The target is a GDSL-like lipase/acylhydrolase from Urinicoccus.

Target sequence: MIACFGDSLTYGFGLRPGDKWIDIVRNGGYDINNYGVNGAKIRDIMARIQEGPLPTNVFVMGGTNDFDSGGSVESLVKAYLEIDSYLTSQGVRASFGIPTPTNPAIAEYQNLSNKLSFFHDELLLTFPRNQLIDFFHAFTPYDSNLFFDEIHPNKKGSRKMAEVFLKEWSF

Starting minibinder: MSKLLELVIEMAEMLALAVEELIRNVASGKNLDVVRSFAKAIARFAKSLARKIEKYIERVLNGEDGDD

Folding the sequences together gives this model.
Amino acid sequence: MIACFGDSLTYGFGLRPGDKWIDIVRNGGYDINNYGVNGAKIRDIMARIQEGPLPTNVFVMGGTNDFDSGGSVESLVKAYLEIDSYLTSQGVRASFGIPTPTNPAIAEYQNLSNKLSFFHDELLLTFPRNQLIDFFHAFTPYDSNLFFDEIHPNKKGSRKMAEVFLKEWSF
Amino acid sequence: MSKLLELVIEMAEMLALAVEELIRNVASGKNLDVVRSFAKAIARFAKSLARKIEKYIERVLNGEDGDD
Repeated sequence: MIACFGDSLTYGFGLRPGDKWIDIVRNGGYDINNYGVNGAKIRDIMARIQEGPLPTNVFVMGGTNDFDSGGSVESLVKAYLEIDSYLTSQGVRASFGIPTPTNPAIAEYQNLSNKLSFFHDELLLTFPRNQLIDFFHAFTPYDSNLFFDEIHPNKKGSRKMAEVFLKEWSF
Repeated sequence: MSKLLELVIEMAEMLALAVEELIRNVASGKNLDVVRSFAKAIARFAKSLARKIEKYIERVLNGEDGDD
């Protein structure tokens, strides 16, 4: 079983049941559960991970809301390492998502887009590749046809996220 | 209906559902920091919708409305 923790990008904001990328993965025969929370920051995600009994495999993706609120790339990489250390101590295999990009062509999103790009680069330098699911690279360059707005994947984007997860999941 | 108009209508429906979820989160006592972050996301989504509405109207006024 895989427990997926995160924010709106894990929750699948705006998508109907069955269209969320985790639902698509489940329909492909995986025992996978969605614990995404719209608006969650990495601190909230860690707290939820610490509350439950955990299955053998945990997927974690966060940072978009943190960066949007002034959080640094360094602090998010450190948080991912802290979560990895915690899950390892619990005998749980952790995998981490690198969040999808936001629209860099929109001025209000330039800072967020830059932080996500920097986060992507830092995560690739920090974790073994087989411990990462790289949504950022898969959605680069930014294609507005895959998103509802500047942040949230639409139905086509959600299907692509499921394909990336299945391709890169090394369990 | 043009793809842009379809997106505008879909986003309007999503916005209504998102506001309802936010209200339920407040009523259920969900973590205030999460509620604030989600409210900020809703506000940004509404701003994105407004830009798309304006773009659609410009297309109509210029005679460019069509499939895609």

Every structure and every effect on binding described here is computed, not measured.

## Design 1: positions 34 and 44

The binder receives threonine in place of Val34, which packs on target Asp44, and asparagine in place of Arg44, which forms a salt bridge with target Asp68 and rests on Tyr109. The design is predicted to bind more weakly than the starting baseline. Thr34 and Asn44 hydrogen-bond to target Asp44 and Tyr109 respectively, but probably cannot compensate for the lost salt bridge.

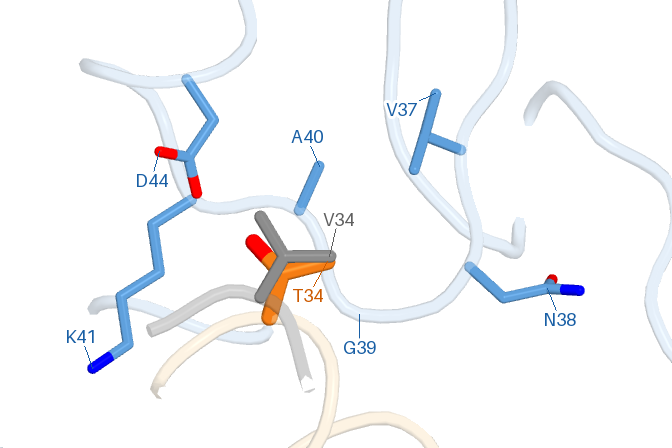
Threonine in place of Val34 near target Gly39 and Asp44, with the old side chain gray, the new one orange and target residues blue. Throughout, dashed lines are the polar contacts of just the one model drawn; the discussion ignores those that don't recur across predictions.

## Design 2: positions 12, 41 and 52

Serines go in place of Ala12 and Ala41, neither in steady contact, and arginine in place of Lys52, which pairs with target Glu150. The modelled interface improves, making this the baseline. Arg52 hydrogen-bonds to the backbone of target Phe147 and Phe148, Ser41 grazes target Phe13 and His152, and binder Glu10 and Glu13 gain salt bridges with target Arg16. Arginine's branched tip suits backbone carbonyls, though no mutation can be credited alone.

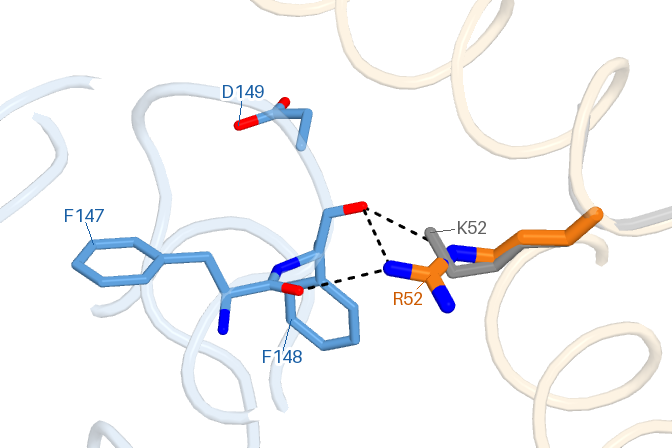
Arginine in place of Lys52 beside target Phe147 and Phe148, with the old binder laid onto the new pose.

## Design 3: positions 18, 34 and 37

This design has glycine in place of Ala18, lysine in place of Val34 and asparagine in place of Ser37. The old residues touch target Phe13, Gly39/Asp44 and Gly39/Asn65, respectively. It is predicted to bind far more weakly. Asn37 adds hydrogen bonds, but Lys34 leaves target Asp44 and Gly18 scarcely reaches Phe13. Glycine may also loosen the first helix.

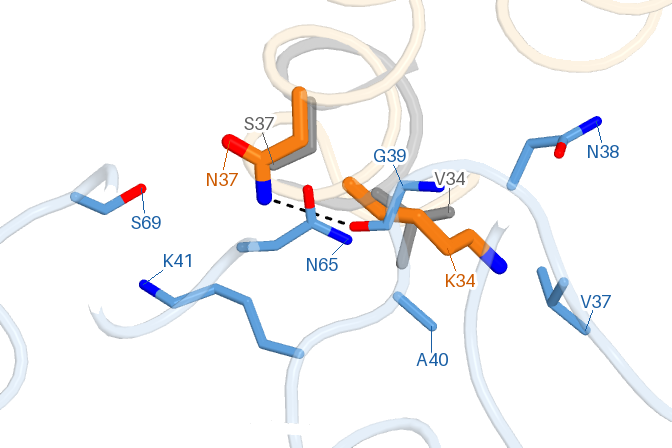
Lysine in place of Val34 and asparagine in place of Ser37, near target Gly39, Asn65 and Ser69.

## Design 4: positions 34 and 38

Lysine in place of Val34, beside target Gly39 and Asp44, accompanies leucine in place of Phe38, which packs on target Phe13 and Asn38. The modelled interface deteriorates sharply. No reliable placement of the binder emerges, so contacts cannot explain why.

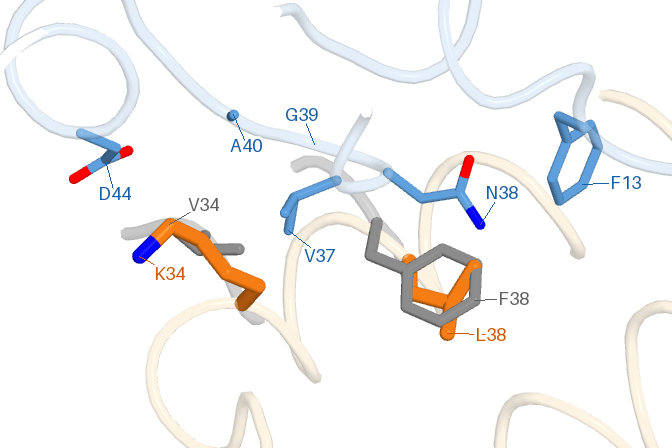
Lysine in place of Val34 and leucine in place of Phe38, near target Phe13, Asn38 and Asp44.

## Design 5: positions 10, 42 and 48

The mutations are isoleucine in place of Glu10, which pairs with target Arg16; tryptophan in place of Ile42, which touches target Phe13; and histidine in place of Ser48, which hydrogen-bonds to the target's Phe148 backbone. The binder is predicted to bind far more weakly, and its position is uncertain. Lost charge pairing or crowding by the rings could be responsible.

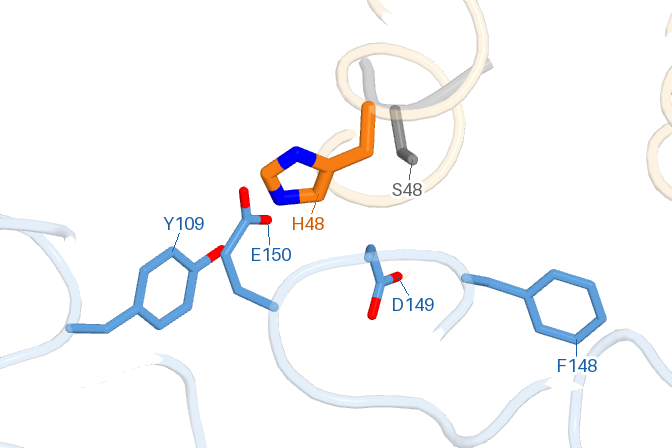
Histidine in place of Ser48 near target Phe148 and Asp149, with the variant laid onto the earlier pose.

## Design 6: positions 10, 42 and 48

The same contacts with target Arg16, Phe13 and Phe148 now meet glutamine in place of Glu10, glycine in place of Ile42 and asparagine in place of Ser48. Again the modelled interface deteriorates greatly, without a dependable pose. Both designs remove the acid at 10, change the bulk at 42 and enlarge residue 48, and any of these might matter.

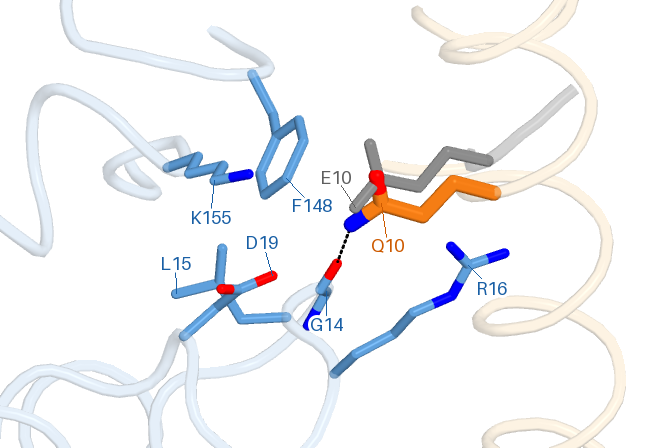
Glutamine in place of Glu10 near target Arg16, Asp19 and Lys155.

## Design 7: positions 30, 38 and 45

Isoleucine goes in place of Lys30, which grazes target Val37; alanine in place of Phe38, on target Phe13 and Asn38; and leucine in place of Phe45, on target Phe13, Gly14 and Phe148. This design is predicted to bind much more weakly. Ala38 loses Phe13, Leu45 loses Gly14, and binder Glu10 loses its salt bridge. Removing both rings probably leaves the hydrophobic patch underfilled.

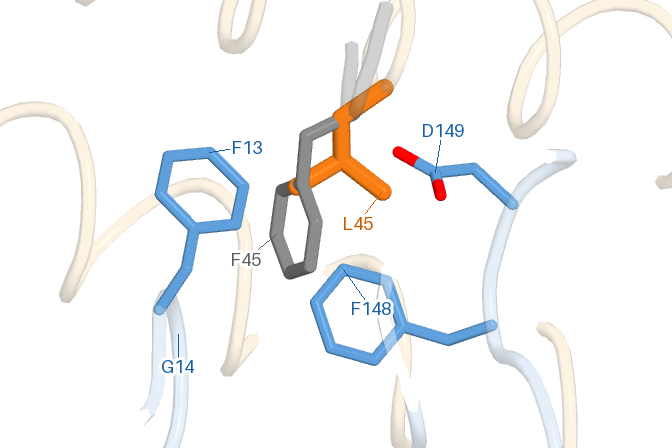
Leucine in place of Phe45 among target Phe13, Gly14 and Phe148.

## Design 8: positions 14 and 45

Asparagine in place of Met14, which lies on target Gly14 and Arg16, joins histidine in place of Phe45, on the target's Phe13/Phe148 patch. The modelled interface deteriorates. His45 keeps those aromatic contacts and hydrogen-bonds to target Asp149, but Asn14 leaves Arg16, as does binder Glu10. Weaker coverage of that arginine may contribute.

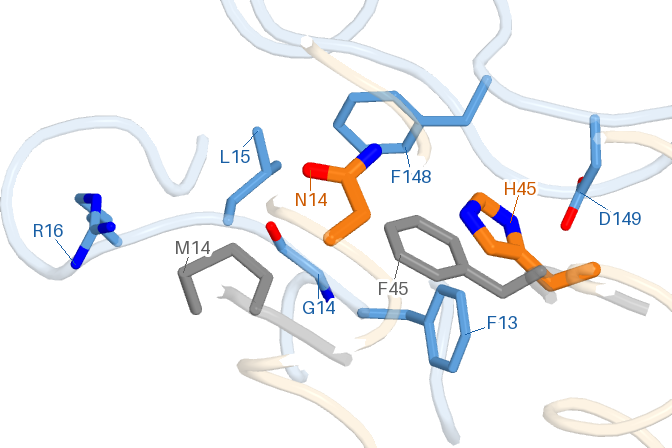
Histidine in place of Phe45 and asparagine in place of Met14, near target Phe13, Arg16 and Asp149.

## Design 9: positions 11 and 45

Met11 and Phe45 both pack on target Phe148. With tryptophan in place of Met11 and threonine in place of Phe45, predicted binding is about unchanged, and the baseline stands. Trp11 finds no steady contact, while Thr45 touches target Phe13 and hydrogen-bonds to Asp149 and His152. These bonds, with binder Met14 moving onto the target's phenylalanines, may offset the missing ring.

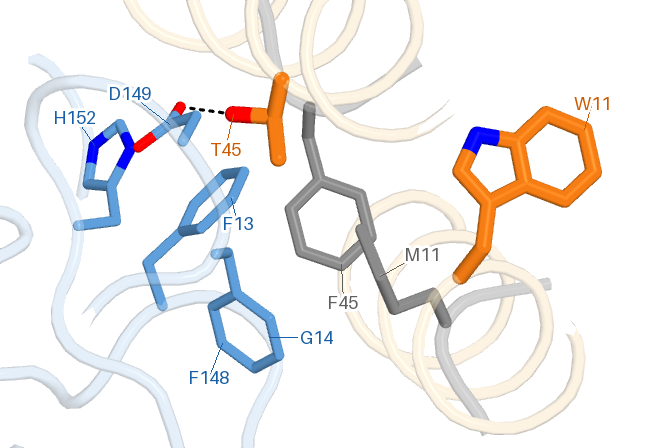
Threonine in place of Phe45 and tryptophan in place of Met11, near target Phe148, Asp149 and His152.

## Design 10: positions 10, 31 and 40

Here the binder has lysine in place of Glu10, glutamine in place of Asn31 and proline in place of Lys40. The old residues bond to target Arg16, Asp44 and Asp68, respectively. The modelled interface deteriorates severely, with no trustworthy pose. Lysine could repel Arg16, while proline removes a salt bridge partner and probably distorts the second helix.

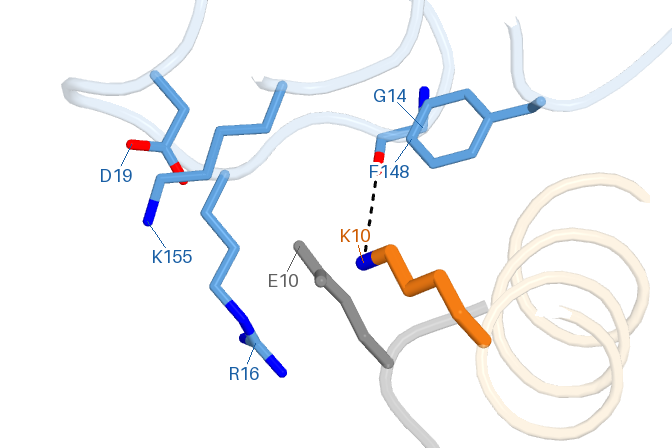
Lysine in place of Glu10 near target Arg16, Asp19 and Lys155.

## Design 11: positions 3 and 37

Proline in place of Lys3, which has no steady contact, comes with asparagine in place of Ser37, on target Gly39 and Asn65. The design is predicted to bind more tightly and becomes the baseline. Asn37 keeps that packing and hydrogen-bonds to the Gly39 backbone, while binder Glu21 reaches target Tyr11. Since Pro3 makes no steady contact either, asparagine is the likelier contributor, suggesting that design 3 suffered from its other mutations.

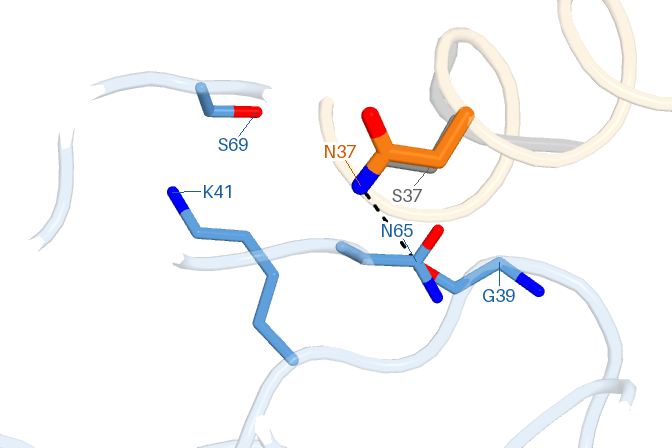
Asparagine in place of Ser37 beside target Gly39 and Asn65.

## Design 12: positions 34 and 50

Lysine goes in place of Val34, on target Gly39 and Asp44, and leucine in place of Ala50, which lacks steady contact. The result is predicted to bind more weakly. Lys34 keeps valine's partners and adds target Val37, and Leu50 stays clear of the target. Beyond a lost bond between binder Glu21 and target Tyr11, the contacts explain little.

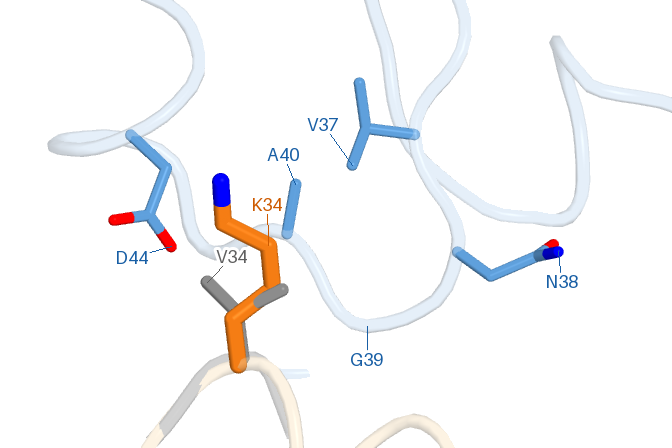
Lysine in place of Val34 near target Val37, Gly39 and Asp44.

## Design 13: positions 34, 44 and 45

The mutations are isoleucine in place of Val34, beside target Gly39; tyrosine in place of Arg44, which engages target Asp68, Tyr109 and Ile151; and isoleucine in place of Phe45, on target Phe13 and Phe148. The modelled interface deteriorates drastically, leaving the pose unresolved. Tyrosine's inability to form a salt bridge with Asp68 is one plausible cause.

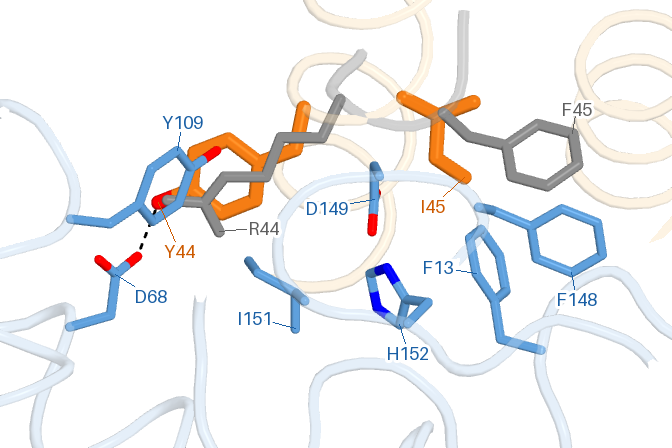
Tyrosine in place of Arg44 and isoleucine in place of Phe45, near target Phe13, Asp68 and Tyr109.

## Design 14: positions 21, 31, 37 and 44

This design puts tyrosine in place of Glu21, proline in place of Asn31, threonine in place of Asn37 and histidine in place of Arg44. The originals bond to target Tyr11, Asp44, Gly39 and Asp68, respectively. It is predicted to bind far more weakly and has no convincing placement. With so many polar anchors altered, none can be singled out.

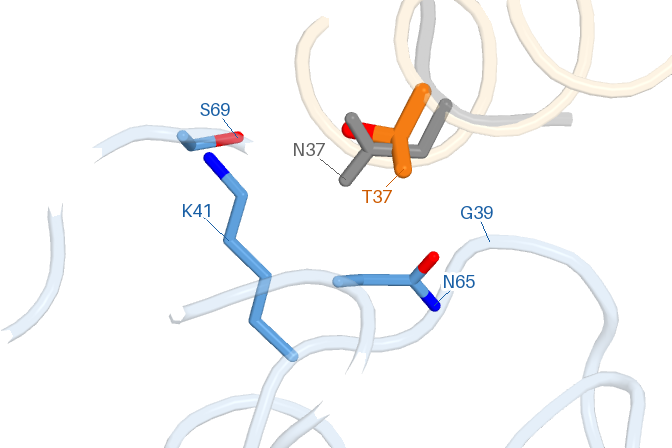
Threonine in place of Asn37 near target Gly39 and Asn65.

## Design 15: positions 7, 11 and 44

Isoleucine in place of Leu7 and leucine in place of Met11 alter residues on target Phe148, while glutamate in place of Arg44 alters a partner of target Asp68. The modelled interface deteriorates markedly. Ile7 and Leu11 lose steady contact. Glu44 still hydrogen-bonds to target Tyr109 but loses Asp68 and sits near Glu108, so charge repulsion probably compounds the lost packing.

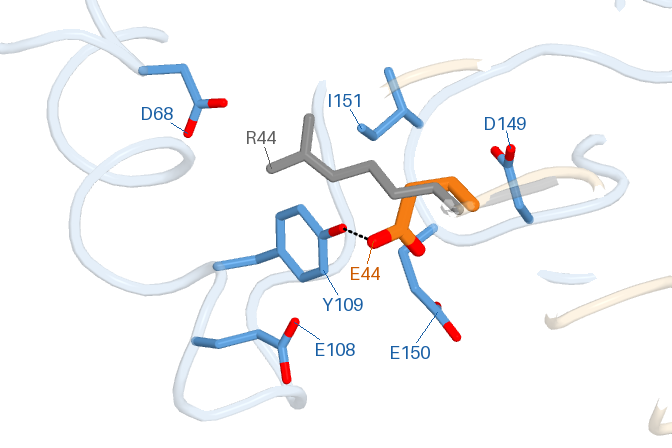
Glutamate in place of Arg44 near target Asp68, Glu108 and Tyr109.

## Design 16: positions 7, 38, 48 and 51

Glutamate goes in place of Leu7 and glycine in place of Ser48, both touching target Phe148. Leucine in place of Phe38, on target Phe13 and Asn38, and lysine in place of Arg51, paired with target Glu150, complete the design. It is predicted to bind more tightly and becomes the baseline. Lys51 keeps the salt bridge, while the other new residues only brush the target. Binder Ser41 now hydrogen-bonds to target His152, and binder Glu21 switches from target Tyr11 to Asn38. Smaller side chains may let the helices settle differently, although Leu38 also appeared in design 4 and earns no separate credit.

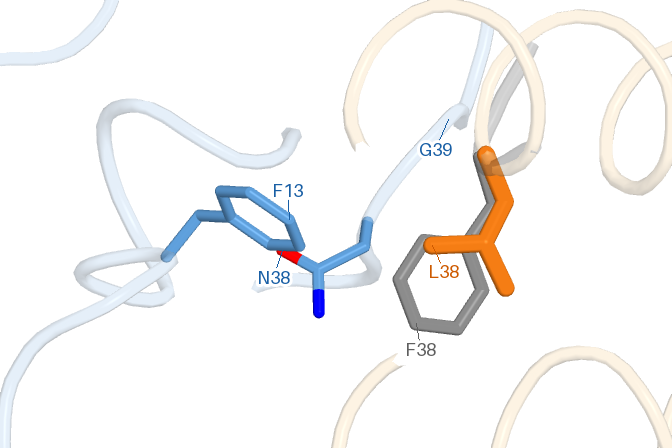
Leucine in place of Phe38 near target Phe13, Asn38 and Gly39.

## Design 17: positions 34 and 47

Lysine goes in place of Val34, now only lightly touching target Gly39 and its neighbors, and arginine in place of Lys47, which has no steady contact. The modelled interface is essentially unchanged, so the baseline stays. Lys34 packs on target Gly39, and Arg47 skims target Glu108 and Tyr109. Neither forms a salt bridge, which may explain the lack of gain.

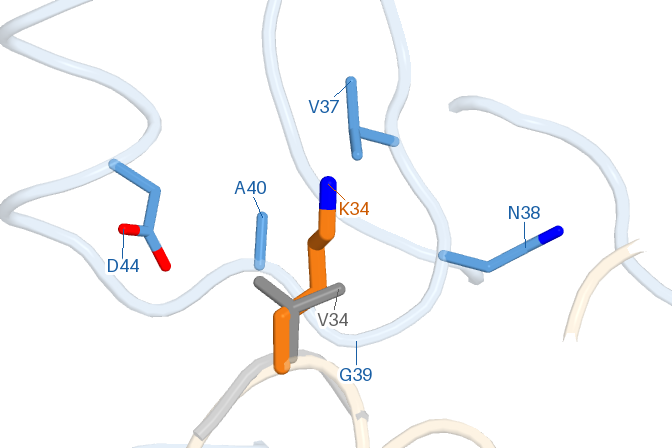
Lysine in place of Val34 near target Gly39 and Asp44.

## What the predictions favor

Design 16 is the best overall, with a confidently modelled interface and far tighter predicted binding than the start. It carries Pro3, Glu7, Ser12, Asn37, Leu38, Ser41, Gly48, Lys51 and Arg52.

Final sequence: MSPLLEEVIEMSEMLALAVEELIRNVASGKNLDVVRNLAKSIARFAKGLAKRIEKYIERVLNGEDGDD

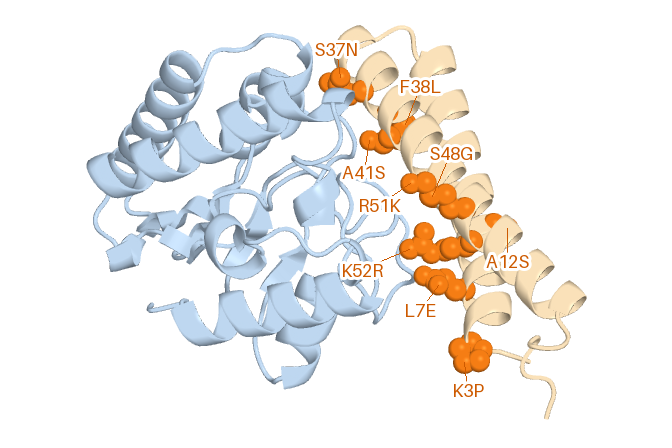
The final complex, with the target pale blue, the binder pale orange and side chains that differ from the start as orange spheres.

The predictions favor nonpolar cover over target Phe13, Gly14 and Phe148, supplied by binder Met11, Met14, Ala18 and Phe45. Threonine at 45 is tolerated alongside Trp11, apparently through hydrogen bonding.

Around this patch they favor complementary charges: binder Lys40 and Arg44 against target Asp68, and Lys51 against target Glu150. Acids suit the opposite charges, with binder Glu10 and Glu13 by target Lys155 and Arg16, and Asp33 by target Lys41. Binder Asn37 and Arg52 bond to target backbone, while Glu21, Asn31 and a small Ser41 bond to target Asn38, Asp44 and His152.

The predictions discourage replacing binder Arg44 or Glu10, enlarging residue 48, stripping bulk from both 38 and 45, and placing proline mid-helix, while lysine at 34 shows no benefit. Because mutations always arrived in groups, each preference remains an inference.